Biochemist: The target is an mRNA interferase, and the binder is a minibinder of 93 residues.
Target sequence: MVATGRGSMGKTISVVERGEVYLVRFDPVEGSEVGKTRPALIIQNDIANRTSPVTIVAAISSQFNPSHLYPTEVLIKAGEAGLTIDSVALFNQIRTLDKARLLSLLGKIEPQTMLEVERAIKISLGLLRRPAK
Starting design: DDDDSEAVRKIRKIGEKYLEKLRAAKEKAENGEMTEEDFEEARRAIVKGIFILQDIFESAPEEEREAAREVLDEREDRLISIFLDIQRIFNSQ
Everything here, structures and outcomes alike, is computed rather than measured: a variant counts as binding better or worse according to how a structure prediction model scores its interface. The first design makes two replacements on helix 2 of the binder, Ile50Leu and Glu58His. How does it fare?

Structural biologist: It scores above the starting design, so Leu50 and His58 are carried forward. Ile50 only grazes the target's Leu23 and Thr37, whereas Leu50 packs against Leu23. Both side chains are hydrophobic and similar in size, so the gain probably comes from a better fit. His58 still rests on the target's Gln63, as Glu58 did. Elsewhere, the binder's Glu76 gains a salt bridge with the target's Lys36, and Arg69 no longer sits near that lysine, a pairing of like charges. The two replacements came together, so neither can claim the credit.

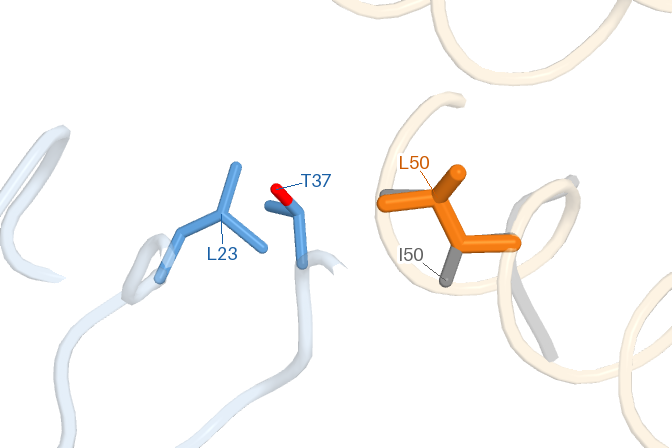
Close-up of Ile50Leu, with the old side chain in gray, the new one in orange, and the target's Leu23 and Thr37 in blue. Throughout, dashed lines are the polar contacts of just the one model drawn; the text follows the consensus of the predictions, so the two can differ.

Biochemist: The next design pairs Asp55Glu on helix 2 with Glu76Met on helix 3. What happens?

Structural biologist: It scores far below the best design so far, and neither replacement is kept. The model no longer places the binder reliably, so there are no new contacts to read. Before the change, Asp55 has only light contact with the target's Ser62 and Gln63, while Glu76 forms the salt bridge with Lys36. Methionine has no charge to offer that lysine, which may contribute. Glutamate keeps the charge of aspartate but is longer. The pair doesn't show which change does the damage.

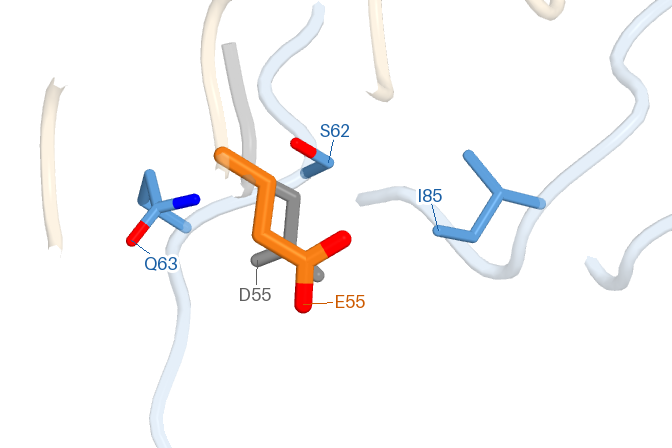
Close-up of Asp55Glu, with the target's Ser62, Gln63 and Ile85.

Biochemist: Now Phe51Asn and His58Leu, both on helix 2. Helpful or harmful?

Structural biologist: Together they are predicted to be very harmful, and the best design so far stands. Again the model finds no dependable placement. In that best design, Phe51 lies against the target's Pro39, Ser61, Ser62, Leu83 and Ile85, and His58 against Gln63. Asparagine is small and polar, so it probably can't replace the hydrophobic surface of phenylalanine. The share due to His58Leu remains unknown.

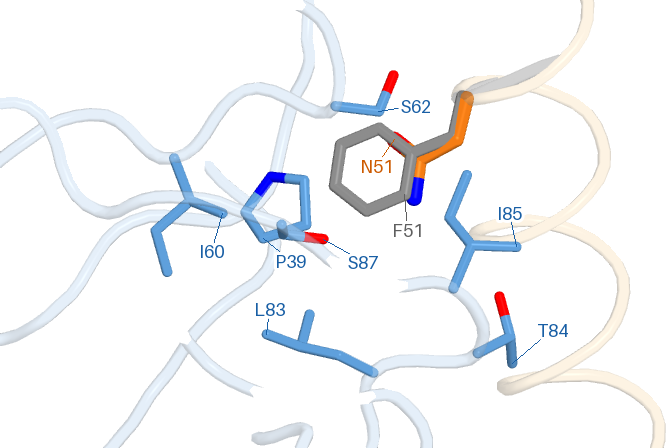
Close-up of Phe51Asn, laid onto the earlier design's pose, with the target's Pro39, Ile60, Ser62, Leu83, Thr84, Ile85 and Ser87.

Biochemist: Gln54Arg, on helix 2, is tried alone. Where does it land?

Structural biologist: Far below the best design so far, so Gln54 stays. The loss isn't for want of contacts. Gln54 hydrogen-bonds to the backbone of the target's Thr37, and Arg54 keeps that bond while also packing on Lys36 and Arg38. But arginine brings a positive charge close to Arg38, which is positive too. That repulsion is a likely reason for the drop, and glutamine avoids it by being polar without a charge.

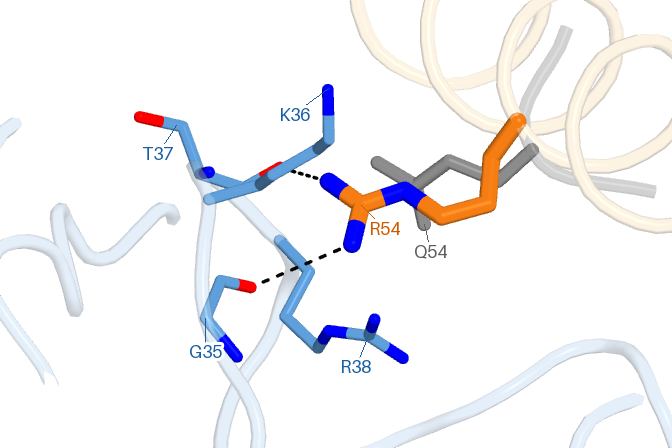
Close-up of Gln54Arg, with the target's Gly35, Lys36, Thr37 and Arg38.

Biochemist: Next come Leu50Asp on helix 2 and Phe83Tyr on helix 3. Does the design hold up?

Structural biologist: No, it scores far below the best design so far, and both replacements are dropped. The predicted placement becomes unreliable. Leu50 had been packing on the target's Leu23, and Phe83 on Ser104. Aspartate puts a charge where a hydrophobic side chain met a hydrophobic partner, which is the likelier problem. Tyrosine only adds a hydroxyl to phenylalanine's ring, but this design can't clear it of blame.

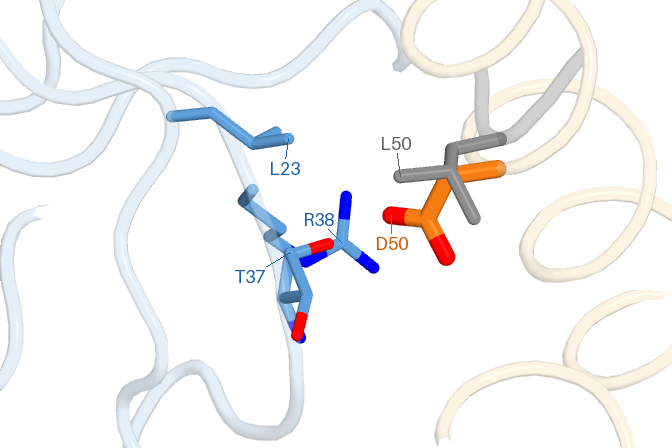
Close-up of Leu50Asp, with the target's Leu23, Thr37 and Arg38.

Biochemist: Ser92Asn sits near the end of helix 3 and is made alone. Any effect?

Structural biologist: It is predicted to be harmless, scoring level with the best design so far, which stays as it was. Neither Ser92 nor Asn92 holds a lasting contact with the target. Swapping one small polar residue for another at such a spot would be expected to matter little.

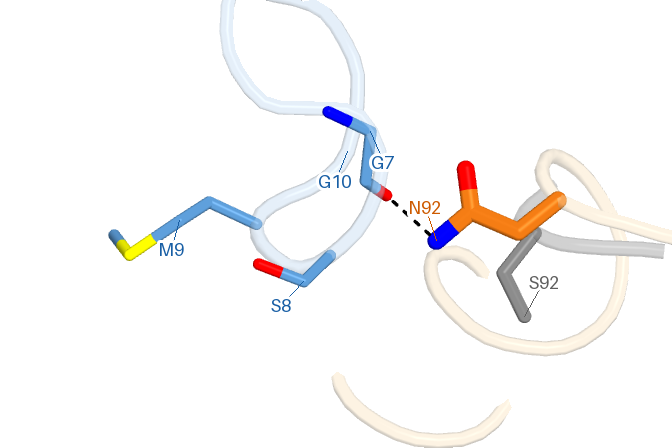
Close-up of Ser92Asn, with the target's Gly7, Ser8, Met9 and Gly10.

Biochemist: Another design changes Phe51 again, this time as Phe51Leu, together with Asn91Trp on helix 3. How does it score?

Structural biologist: About level with the best design so far, so neither replacement is carried forward. Leu51 keeps its packing on the target's Pro39 but loses the wider contact Phe51 had with Ser61, Ser62, Leu83 and Ile85. Meanwhile the binder's Lys48 comes to pack on Ile85. Leucine is still hydrophobic, which may be why it is tolerated here. Residue 91 has no steady contact with the target before or after, although an effect of Asn91Trp can't be ruled out.

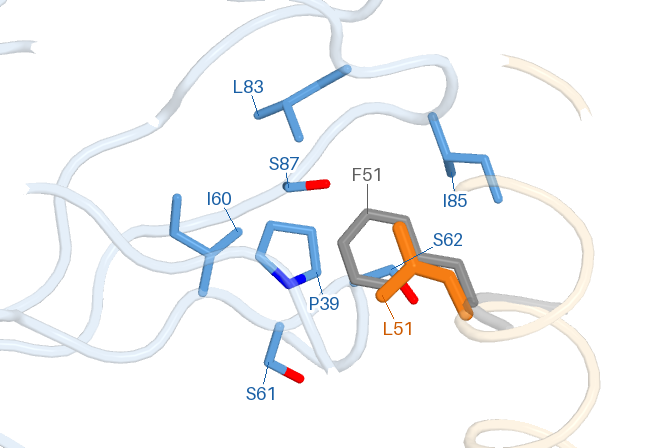
Close-up of Phe51Leu, with the target's Pro39, Ile60, Ser61, Ser62, Leu83, Ile85 and Ser87.

Biochemist: Lys48Asn on helix 2 and Glu76Asp on helix 3 come as a pair. What is the result?

Structural biologist: The design scores above the best so far and takes its place, so Asn48 and Asp76 are carried forward. Lys48 had packed on the target's Thr84; Asn48 hydrogen-bonds to it instead. Asp76 keeps the salt bridge with Lys36, as expected from a side chain with the same charge. The binder's Gln54 now also packs on Lys36, and Asp55 on Gln63. The new hydrogen bond is a plausible source of the gain, but the two replacements aren't separated.

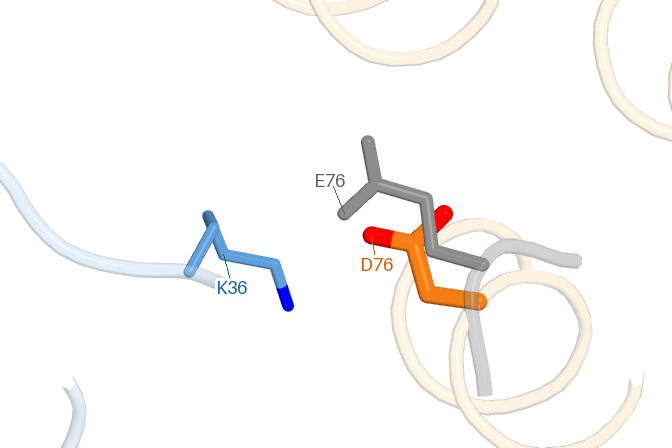
Close-up of Glu76Asp, with the target's Lys36.

Biochemist: What about Phe51Trp with Asp55Ala, both on helix 2?

Structural biologist: That design scores below the best so far, and both replacements are set aside. Trp51 still covers the target's Pro39, Ser62 and Ile85, trading Ser61 for Ile60. The clearer loss is at 55: Asp55 hydrogen-bonds to Gln63 and packs on it, while Ala55 hardly reaches it. Alanine has no polar group in its side chain to make that bond, which probably costs something. Whether the larger ring at 51 also hurts is left open.

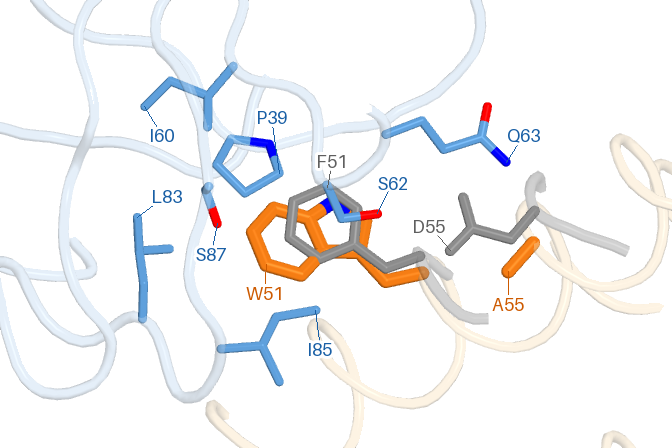
Close-up of Phe51Trp and Asp55Ala, with the target's Pro39, Ile60, Ser62, Gln63, Leu83, Ile85 and Ser87.

Biochemist: Leu84Trp and Asp85Asn are neighbors on helix 3. Do they help?

Structural biologist: They are predicted to be very harmful as a pair, and the best design so far is unchanged. Yet Trp84 appears to gain contacts: Leu84 only brushes the target's Leu103, while Trp84 packs on Ser8 and Met9 and hydrogen-bonds to the backbone of Ser8. Residue 85 has no steady contact either way. The listed contacts therefore don't explain the fall. Tryptophan's bulk may be hard to accommodate, but that is only a guess.

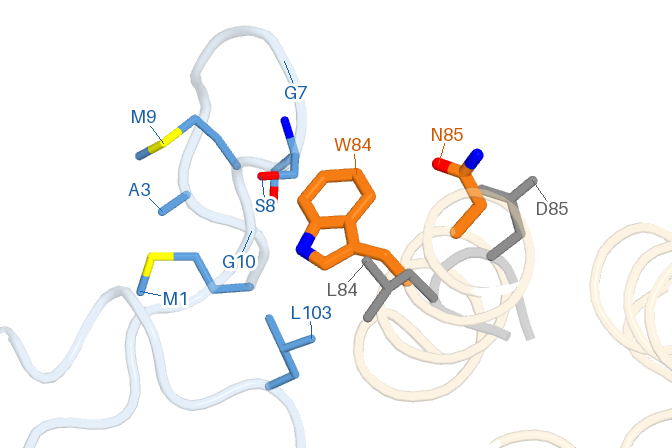
Close-up of Leu84Trp and Asp85Asn, with the target's Met1, Ala3, Gly7, Ser8, Met9, Gly10 and Leu103.

Biochemist: Arg43Lys, on helix 2, is a single replacement that keeps the positive charge. What does it do?

Structural biologist: It is predicted to be helpful: the design scores above the best so far, and Lys43 is carried forward. Its own contacts don't say why. Like Arg43, Lys43 hydrogen-bonds to the backbone of the target's Leu105 and packs on Leu106. The one listed change is elsewhere, where the binder's Phe83 now packs on Leu23. As the only replacement made, Arg43Lys does earn the credit, even if the reason stays unclear.

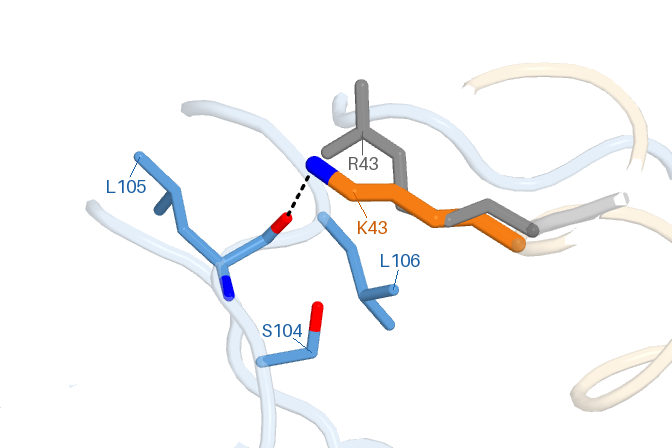
Close-up of Arg43Lys, with the target's Ser104, Leu105 and Leu106.

Biochemist: Now Ala7Ser on helix 1 and Gln87Glu on helix 3. What is the verdict?

Structural biologist: The design scores far below the best so far, so Ala7 and Gln87 remain. Residue 7 has no steady contact with the target in either form. Gln87 hydrogen-bonds to the backbone of Leu103 and to Ser104, and Glu87 keeps only the bond to Ser104. Replacing a neutral amide with a negative carboxylate is the likely cause of that lost bond. The binder's Lys43 also stops packing on Leu106, and Phe83 on Leu23. Suspicion falls on Gln87Glu, though it wasn't tested alone.

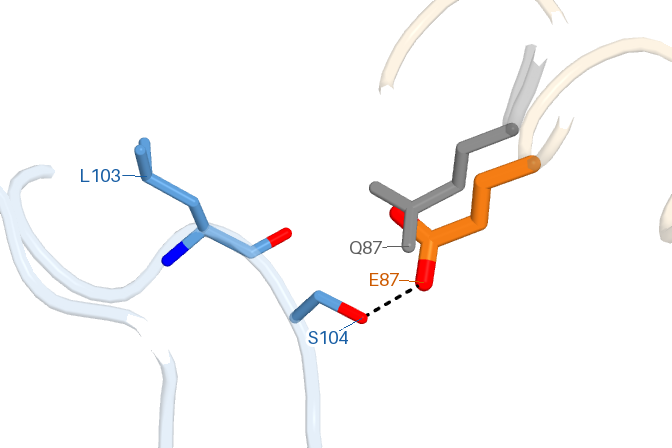
Close-up of Gln87Glu, with the target's Leu103 and Ser104.

Biochemist: His58Glu restores the starting residue on helix 2, and Ile80Ala shortens a side chain on helix 3. How do they do together?

Structural biologist: They score below the best design so far, which keeps His58 and Ile80. Glu58 packs on the target's Gln63 just as His58 does. Ile80 packs on Thr37, but Ala80 only skims Thr37 and Arg25. The binder also shifts on the target, and Asp76 picks up hydrogen bonds to Thr37, including one to its backbone. Those don't make up the difference. Alanine's smaller hydrophobic surface is a reasonable suspect, with the part played by residue 58 unresolved.

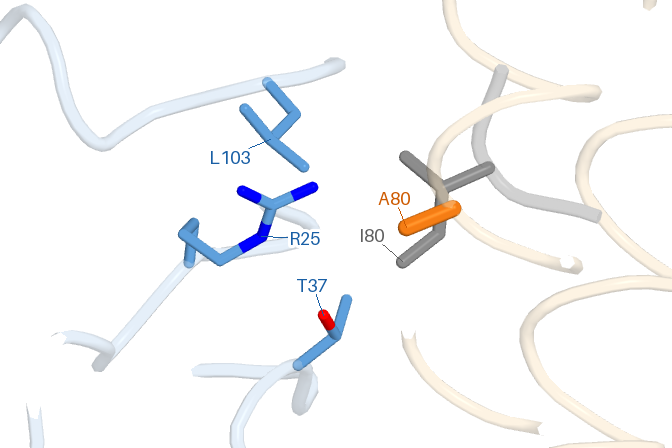
Close-up of Ile80Ala, with the target's Arg25, Thr37 and Leu103.

Biochemist: Leu50Arg on helix 2 is joined by Ser92Met on helix 3. Does this work?

Structural biologist: It is predicted to be very harmful, and neither replacement is kept. The model loses its reliable placement of the binder. Beforehand, Leu50 packs on the target's Thr37, and Ser92 barely meets Met9. Arginine puts a long, charged side chain where a hydrophobic one had packed, which likely contributes. Leu50Asp also came with a steep drop, so charge of either sign looks unwelcome here, though each time a second replacement was present.

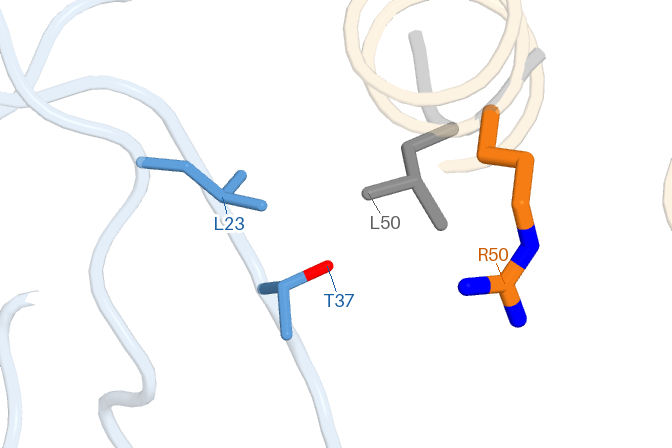
Close-up of Leu50Arg, with the target's Leu23 and Thr37.

Biochemist: Met34Leu, in a loop of the binder, is combined with His58Arg on helix 2. What changes?

Structural biologist: The score hardly moves, so the pair is predicted to be harmless and the best design so far stands. Residue 34 has no steady contact with the target before or after. Arg58 still packs on Gln63 and adds hydrogen bonds to Ser61 and Gln63, but it also brings its positive charge near the target's Arg38. The new bonds and that repulsion may roughly cancel.

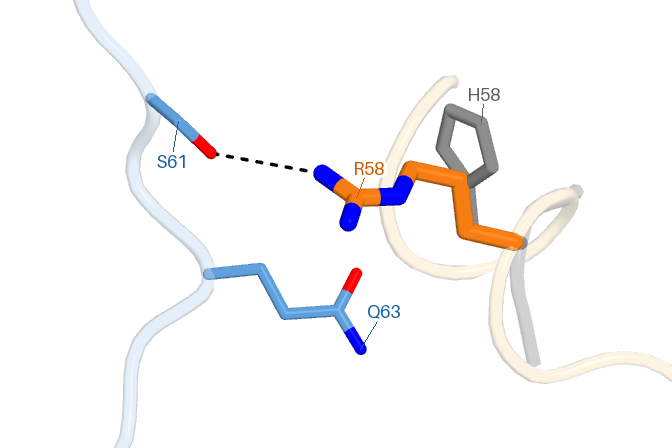
Close-up of His58Arg, with the target's Ser61 and Gln63.

Biochemist: Asp76Gly and Ile80Val, both on helix 3, make up another design. Where does it come out?

Structural biologist: Level with the best design so far, so Asp76 and Ile80 stay. Val80 packs on the target's Thr37 as Ile80 does, fitting its similar, hydrophobic character. Asp76 had only a slight touch on Lys36, and Gly76 has none. Around them, contacts are exchanged: Gln54 loses its hydrogen bond to Arg38 and Asp73 its salt bridge with Lys36, while Gln54 packs on the target's Val34 and Gly35, and Arg69 hydrogen-bonds to the backbone of Glu33. These gains and losses may offset each other.

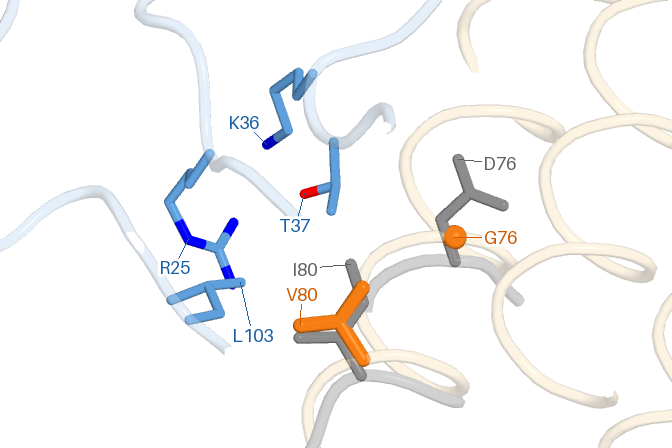
Close-up of Ile80Val and Asp76Gly, with the target's Arg25, Lys36, Thr37 and Leu103.

Biochemist: Which design is the overall best, then?

Structural biologist: It is the one completed by Arg43Lys. It carries Lys43, Asn48, Leu50, His58 and Asp76, and it scores far above the starting design.
Final design: DDDDSEAVRKIRKIGEKYLEKLRAAKEKAENGEMTEEDFEEAKRAIVNGLFILQDIFHSAPEEEREAAREVLDERDDRLISIFLDIQRIFNSQ

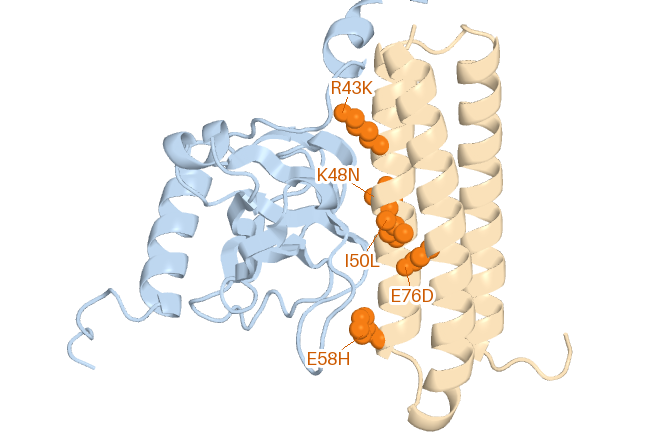
The whole final complex, with the target in pale blue, the binder in pale orange, and the side chains that differ from the start as orange spheres.

Biochemist: What does this target want from a binder?

Structural biologist: The predictions favor a hydrophobic core on helix 2, framed by uncharged polar groups and well-placed acids. Position 50 needs a hydrophobic side chain, leucine or isoleucine, near the target's Leu23 and Thr37; both designs with a charge there fail. Position 51 also favors a hydrophobic residue against Pro39 and its neighbors: phenylalanine serves well and leucine seems tolerated, while asparagine and tryptophan appear only in poorer designs. Val47 adds packing on Leu106.

Around that core, Gln54 should stay neutral, since arginine alone is very harmful beside Arg38. Asp55 looks worth keeping for its contacts with Ser62 and Gln63, and Gln87 for its bonds to Leu103 and Ser104, though the replacements there were never tested alone. Lysine is favored over arginine at 43, and asparagine at 48 suits Thr84, with the credit for that gain shared with Glu76Asp.

On helix 3, position 80 favors isoleucine or valine against Thr37, and alanine is doubtful. Acids at 73 and 76 can pair with Lys36, but losing the one at 76 is tolerated in the final background. Position 58 is more forgiving: histidine and arginine both score well there. The things to avoid are charge at 50, added positive charge beside Arg38 at 54, and, more tentatively, a bulky tryptophan at 84.